# A minibinder against a Hyphomicrobiales twin-arginine signal domain protein

## The covered surface

The binder covered a patch of loops and strands, bordered by a helix, on a twin-arginine translocation pathway signal sequence domain-containing protein from Hyphomicrobiales. All structures and binding outcomes were computed from models, and none was measured.

Target sequence: MSFTTLRAIAPGASAALALGLMLATTNVAKVMAAEEIATGSFYGESKHVTTGSVTIERDGDKVFVVLGENFSLDGAPNPTLGFTKDGKFDKATEFSDLKKLNGRQVYELPKGIMVSAYDAITVWCAKFAVPLGSAKLK

Starting binder, 75 residues: MTEEQVEELKDFIEALLGIYDLLDEGQFSFAEAILEAQRRRLARLEISPEIRRELEDFIEEMERELERRWAEAQQ

Computed backbone of the complex, before any changes:
């Protein structure tokens, strides 16, 4: 009676890995609904270090702001997210507190914000009304 | 002044006063960046020339205090 030793090693690991790969490939092939409408890379502002990528995606009637896994902010009081036009943060576009200082994050953009009207997405310090970093949108 | 203008002025003054917290915490480089930003913000406020002059004088005093404290911290 040695069912525990046979389960752990060869056939289960190989089958699970192959199955996981198949599911991942079919899921990727199925993702055709989301459309990238903008992208950018952060640079720091106000003596803060802000790095990483951002993508703005349309999925049906909804728009999402996706901070990449490489996103990082070195810290600040009360960071928020919004949009900048001609070097000026538009407070009316402030749509969320920044949930985490690092890593992948997804935000649903409120209706009424036209991304095409803005030059950049900005991590904003609401306490001092200064930008912590921006990503020019292309 | 409209109510929007008064609220903007209040927010500006609160941000300036908050800079003293940065000075007390030794965050001199950040305080410098914020003061530079507040000068640009002051230029855009819809306020009387008299109020603008007083706020400019206050910022100048804060800049001197920042310089003094930063120099002492590097001793």
């Amino acid at each position: 009676m040695s069912f525990t030793t046979l389960r752990a090693i060869a056939p289960g690991a190989s089958a699970a890995l192959a199955l996981g790969l198949m599911l991942a490939t079919t899921n990727v092939a199925k993702v055709m609904a989301a459309e990238e409408i903008a992208t950018g890379s952060f640079y720091g502002e106000s003596k803060h270090v802000t790095t990483g990528s951002v993508t703005i995606e349309r999925d049906g009637d909804k728009v999402f702001v996706v901070l990449g896994e490489n996103f990082s902010l070195d810290g600040a009081p009360n960071p928020t997210l919004g949009f900048t036009k001609d070097g000026k943060f538009d407070k009316a576009t402030e749509f969320s507190d920044l949930k985490k200082l690092n890593g992948r994050q997804v935000y649903e953009l409120p209706k009424g914000i036209m991304v095409s009207a803005y030059d950049a997405i900005t991590v904003w310090c609401a306490k001092f009304a200064v930008p912590l970093g921006s990503a020019k949108l292309k | 002044m409209t109510e929007e203008q008064v609220e903007e002025l209040k927010d500006f003054i609160e941000a300036l006063l908050g800079i003293y917290d940065l000075l007390d915490e030794g965050q001199f480089s950040f305080a410098e960046a914020i003061l530079e930003a507040q000068r640009r913000r002051l230029a855009r406020l819809e306020i009387s020339p008299e109020i603008r002059r007083e706020l400019e004088d206050f910022i100048e005093e804060m800049e001197r205090e920042l310089e003094r404290r930063w120099a002492e911290a590097q001793q």

Each variant was built on the best design so far, called the current lead, and compared with it. All mutations were in the binder. The starting design could not be placed reliably on the target.

## The first two binder helices

The first variant carried L22V+F30L, in helices 1 and 2, where neither original residue had a defined partner. As far as binding the target went, the pair was predicted to be detrimental. Trimming these hydrophobic side chains left the placement uncertain, so contacts offered no explanation, and the starting design was kept.

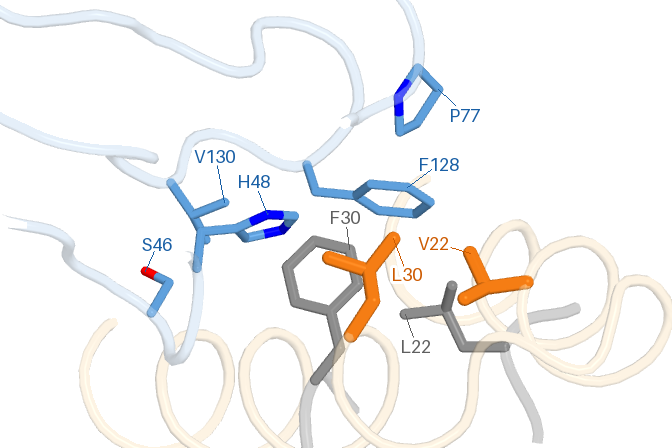
L22V+F30L is shown near target Ser46, His48, Pro77, Phe128 and Val130, with old side chains in gray, new ones in orange and target residues in blue. These views use one predicted model apiece and draw its polar contacts as dashes; only those that persist from model to model count as bonds in the text.

D11E+S29E+I34V changed one position in helix 1 and two in helix 2, again without known contacts. Predicted binding improved greatly, and this variant became the current lead. The binder now had a defined position: Glu11 formed a salt bridge with target Lys91, Glu29 lay against target Lys47, and Val34 met target Phe128 and Val130. Acids near lysines and a compact hydrophobe on a nonpolar patch plausibly suited the surface, although no mutation could be credited alone.

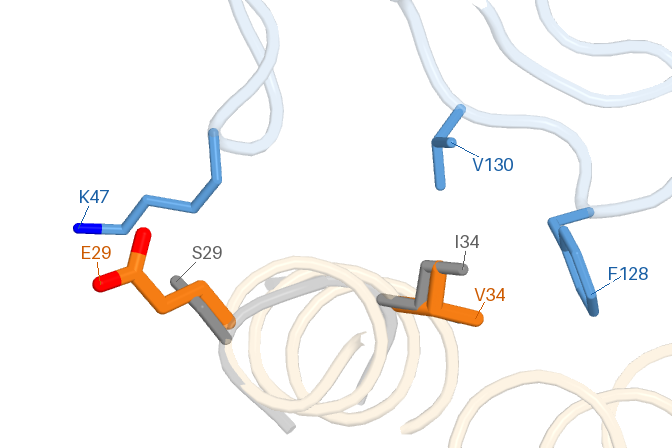
I34V and S29E are shown with target Lys47, Phe128 and Val130.

L22G+E29I replaced a leucine resting on target Phe128 and the glutamate beside target Lys47. The pair was expected to lower affinity sharply. The binder lost its defined position, perhaps because glycine removed nonpolar contact and loosened the helix, while isoleucine offered the lysine no complementary charge.

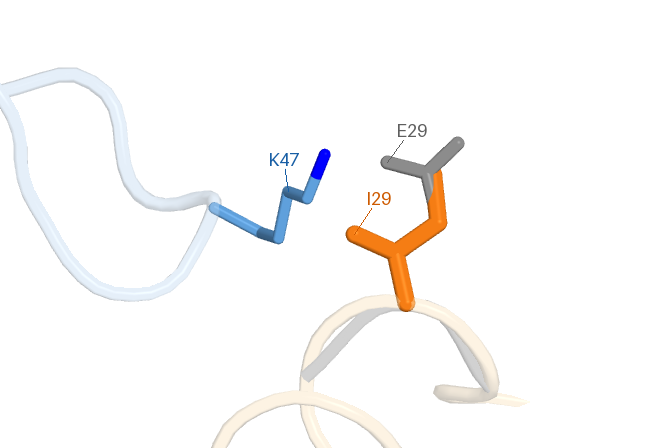
E29I is shown beside target Lys47, with the variant overlaid on the earlier design's pose.

F30K+R41K altered helix 2, where Phe30 nestled among target Ser46, His48, Phe128, Val130 and Leu132, and Arg41 grazed target Phe128 and Ala129. This variant fell far short of the current lead in predicted binding and could not be placed reliably. A charge in the largely nonpolar recess around Phe30 seemed the likelier cause.

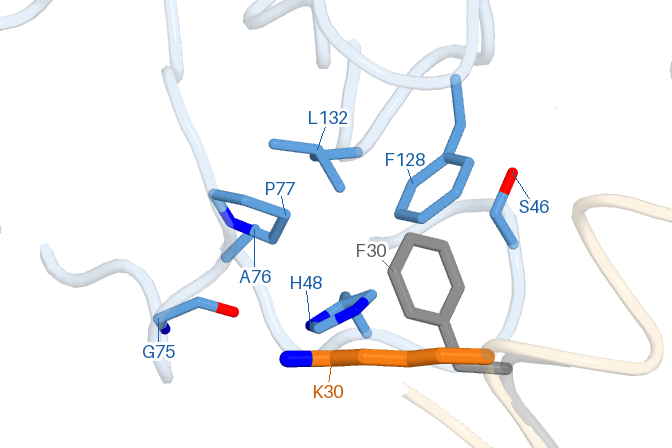
F30K is shown near target Ser46, His48, Phe128 and Leu132, overlaid on the earlier design's pose.

L22F+R41K enlarged the leucine on target Phe128 and again exchanged the lightly engaged arginine. The models suggested that it weakened binding severely, and they gave no dependable placement. The ring may have fitted poorly, but R41K was common to this variant and the previous one and could have contributed to both losses.

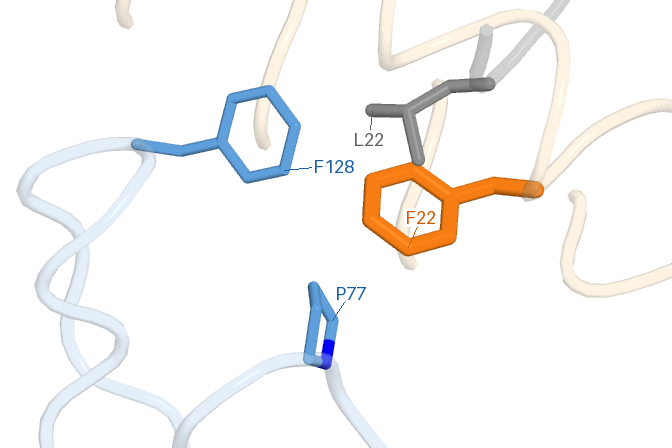
L22F is shown with target Pro77 and Phe128.

## The periphery of the interface

E11D+Y20R shortened the acid paired with target Lys91 and replaced a helix 1 tyrosine that had no persistent target contact. For binding, the combination was predicted to be beneficial, and it was carried forward. Neither new residue held a steady contact in this model, so the interface did not explain the gain. The return to aspartate did suggest that Glu11 had not been essential to the earlier improvement.

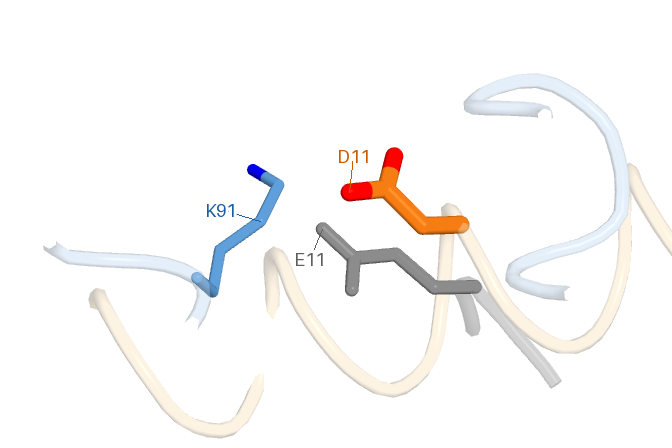
E11D is shown with target Lys91.

Q38H+M62L replaced a helix 2 glutamine that hydrogen-bonded to the backbone of target Phe128, along with a helix 3 methionine that had no regular target partner. Modelled binding improved, making this the current lead. His38 rested against target Ala129, while Leu62 stayed out of contact. The flat ring may have covered the small alanine well, though an indirect effect of Leu62 was also possible. In this lead, binder Asp11 formed a salt bridge with target Lys91.

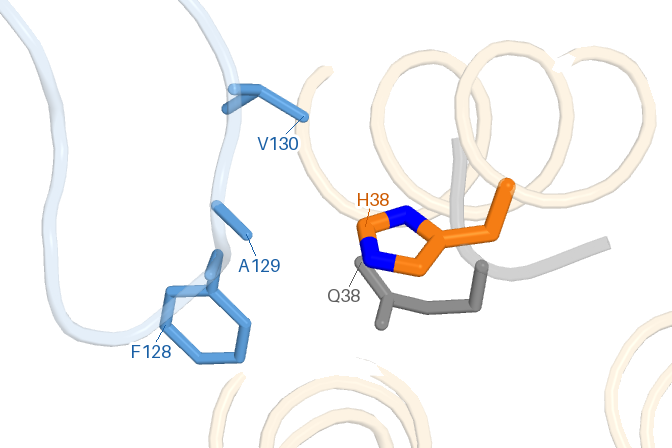
Q38H is shown with target Phe128, Ala129 and Val130.

## Around target Phe128

G18S+L22F+E29A changed a glycine that brushed target Phe128, the leucine on the same ring and the glutamate against target Lys47. These mutations were expected to reduce affinity greatly, and the placement became uncertain. Crowding near the ring, loss of the acid, or both could have been responsible.

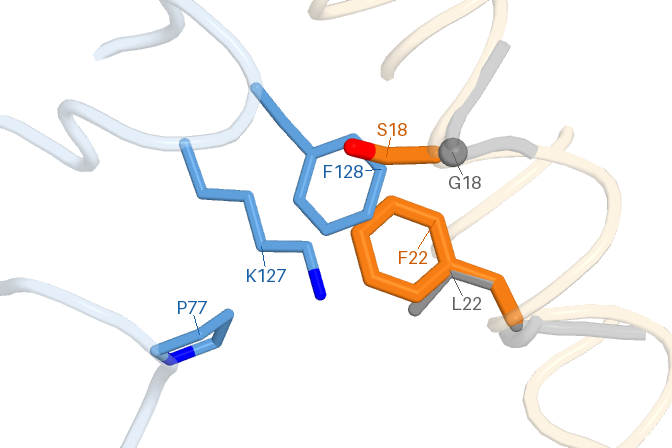
L22F and G18S are shown near target Pro77, Lys127 and Phe128, overlaid on the earlier design's pose.

L22E+F30M replaced two hydrophobic residues that both touched target Phe128, including the ring in the recess. The variant heavily underperformed the current lead in predicted binding and had no settled position. Glutamate brought charge to a nonpolar contact, and flexible methionine probably filled the recess less well than a rigid ring.

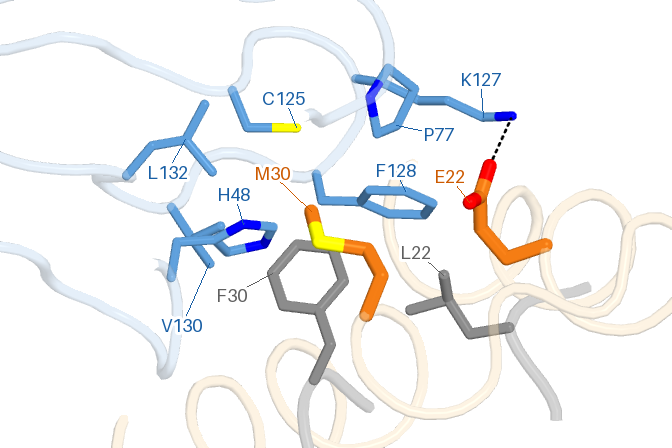
F30M+L22E is shown with target His48, Pro77, Phe128, Val130 and Leu132.

D11E+F30Y lengthened the acid paired with target Lys91 and added a hydroxyl to the ring in the recess. The prediction was that it weakened binding greatly, and no reliable complex emerged. Because an earlier lead had accommodated Glu11, tyrosine was the stronger suspect. Its hydroxyl may have lacked room or a hydrogen-bonding partner.

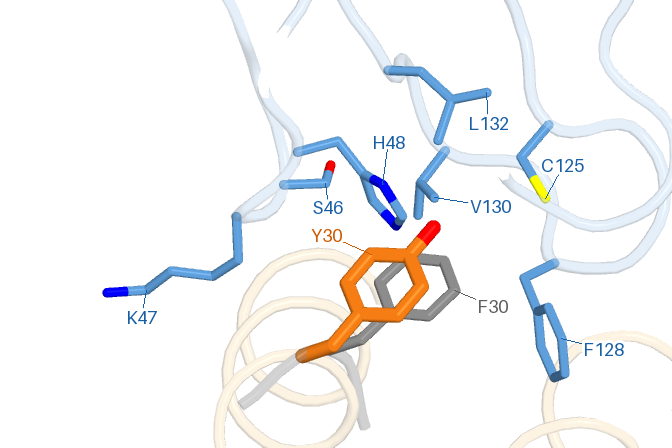
F30Y is shown among target Ser46, His48, Phe128, Val130 and Leu132, overlaid on the earlier design's pose.

G18W+L22E+R41W replaced the glycine and leucine beside target Phe128 and the arginine that skimmed target Ala129. In terms of binding, the set was predicted to be highly detrimental. Trp18 lay against target Lys127 and Phe128, Glu22 still reached Phe128, and Trp41 covered target Ala129. However, binder Phe30 lost contact with target Ser46, and binder His38 with Ala129. The bulky rings may have gained their contacts by shifting the binder from a better fit.

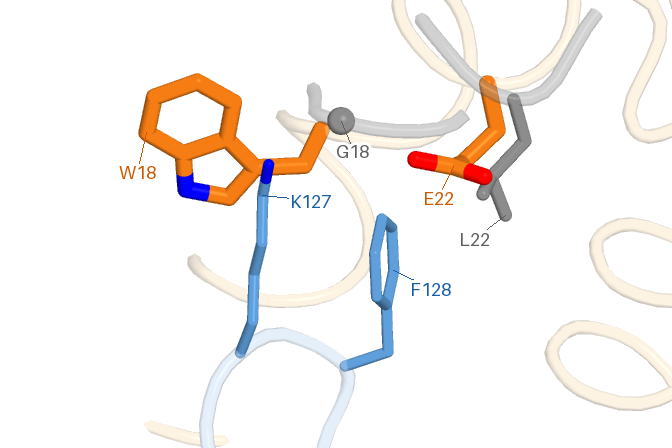
L22E and G18W are shown with target Lys127 and Phe128.

L22F+F30I+A37M changed the leucine on target Phe128, the ring in the recess and a helix 2 alanine just touching target Val130. Computed binding worsened markedly, with no trustworthy placement. Branched isoleucine could not reproduce a flat ring, and the other two mutations added bulk where room may have been limited.

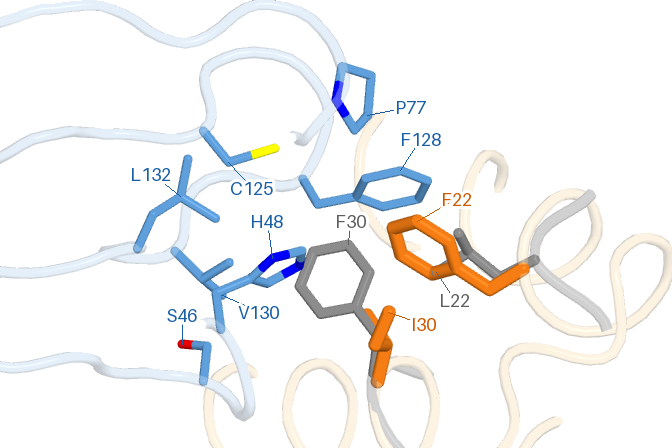
F30I and L22F are shown near target His48, Pro77, Phe128, Val130 and Leu132, overlaid on the earlier design's pose.

## The binder's alanines and the flanking contacts

A15L+H38F+R41Y replaced a helix 1 alanine against target Phe128 and the histidine and arginine by target Ala129. The combination was expected to lower affinity substantially. The binder's position was unresolved, possibly because bulkier hydrophobic groups kept its helices from approaching closely.

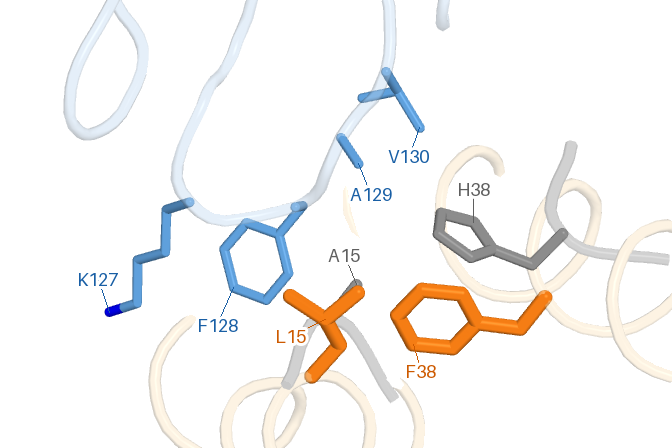
A15L and H38F are shown with target Lys127, Phe128, Ala129 and Val130.

A15L+L22M+A33Q changed two contacts with target Phe128 and a helix 2 alanine against target Ser46. This variant trailed the current lead by a wide margin in predicted binding and lacked a clear placement. The recurrence of A15L was consistent with tight space at position 15, though it was never tested alone.

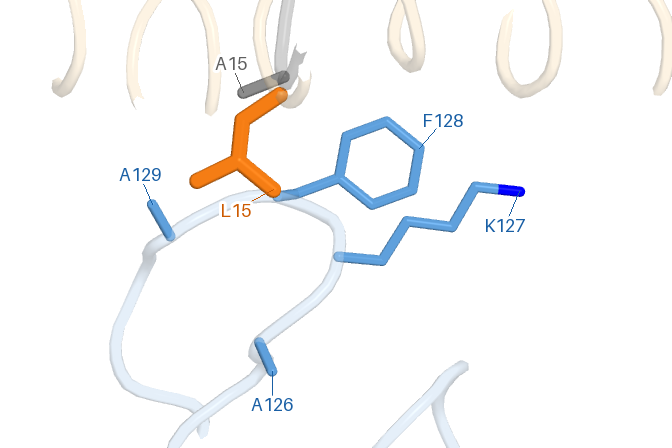
A15L is shown near target Lys127, Phe128 and Ala129, overlaid on the earlier design's pose.

A15G+I19V+A33S altered the same two alanines and an isoleucine at the fringe of target Phe128. According to the models, it weakened binding severely and left the placement undefined. Smaller side chains probably gave up contact with the ring, and all three replacements tend to favor helices less than the originals.

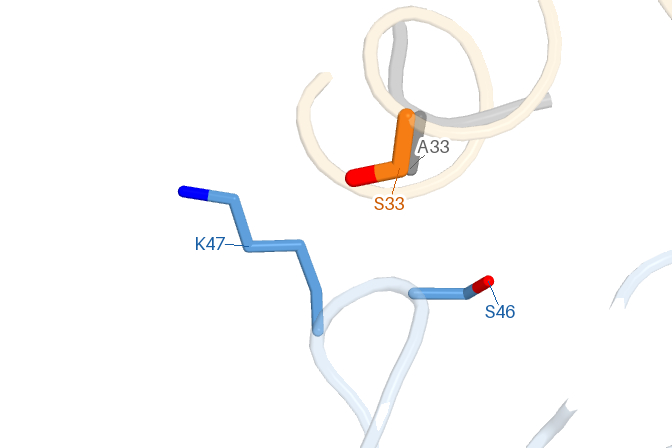
A33S is shown with target Ser46 and Lys47.

D11L+A33M+H38M replaced the residues that met target Lys91, Ser46 and Ala129, respectively. Its predicted effect on binding was strongly detrimental. Met33 reached target Ser46 and Val130, and binder Asp21 gained a salt bridge with target Lys127, but Leu11 and Met38 made no lasting contacts. The new interactions apparently did not compensate for those lost.

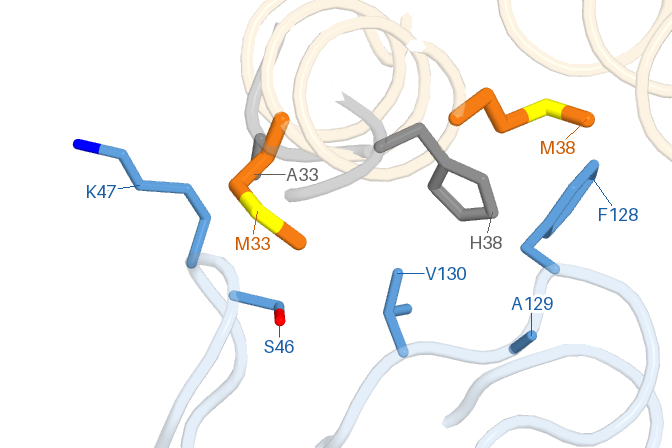
A33M and H38M are shown with target Ser46, Lys47, Phe128, Ala129 and Val130.

L22S+E29R changed the leucine on target Phe128 and reversed the charge beside target Lys47. Predicted binding worsened steeply, and the binder could not be positioned with confidence. Serine offered little nonpolar surface, and arginine may have been repelled by the lysine.

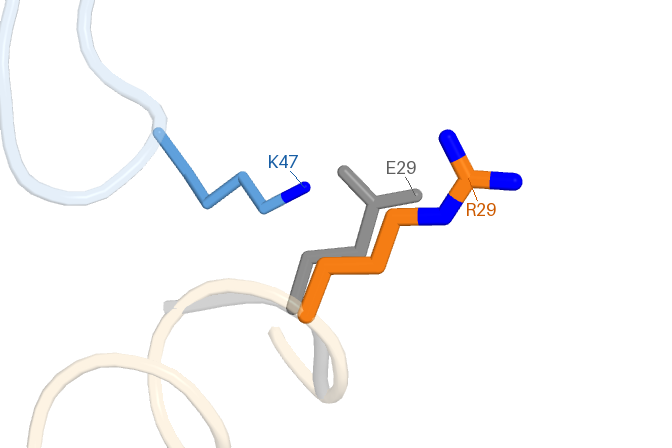
E29R is shown beside target Lys47, overlaid on the earlier design's pose.

## What the target favored

The best design was the lead established by Q38H+M62L, which differed from the start by Y20R+S29E+I34V+Q38H+M62L. It had a confidently modelled interface and far better predicted binding than the starting design.

Final binder: MTEEQVEELKDFIEALLGIRDLLDEGQFEFAEAVLEAHRRRLARLEISPEIRRELEDFIEELERELERRWAEAQQ

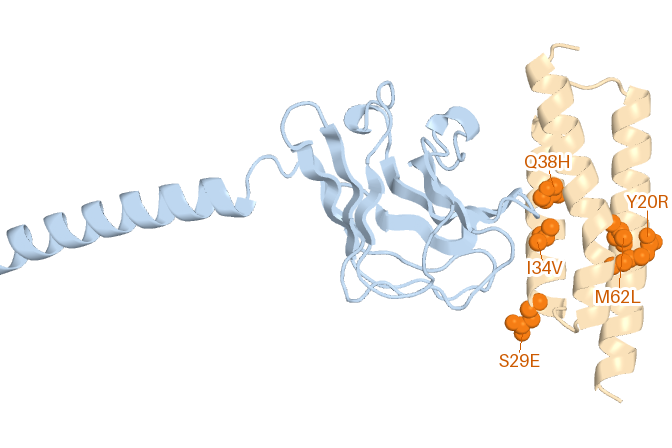
The final complex is shown with the target in pale blue, the binder in pale orange and side chains that differ from the start as orange spheres.

The predictions favored a close, nonpolar fit around target Phe128, supplied by binder Ala15, Leu22, Phe30 and Val34. Phenylalanine at position 30 filled the recess that also included target Ser46, His48, Val130 and Leu132. Every variant that replaced it or Leu22 was predicted to bind worse, although each carried other mutations too.

Around this center, the models favored acids at binder positions 11 and 29, facing target Lys91 and Lys47, a small alanine at 33 against target Ser46, and histidine at 38 over target Ala129. Arg20 and Leu62 accompanied gains without a direct interface role. The predictions argued against charged or hydroxylated groups at binder position 30, loss of the acid at 29, any resizing of Ala15 or Leu22, and added bulk at 18, 33, 37 or 41, even where that bulk made new contacts.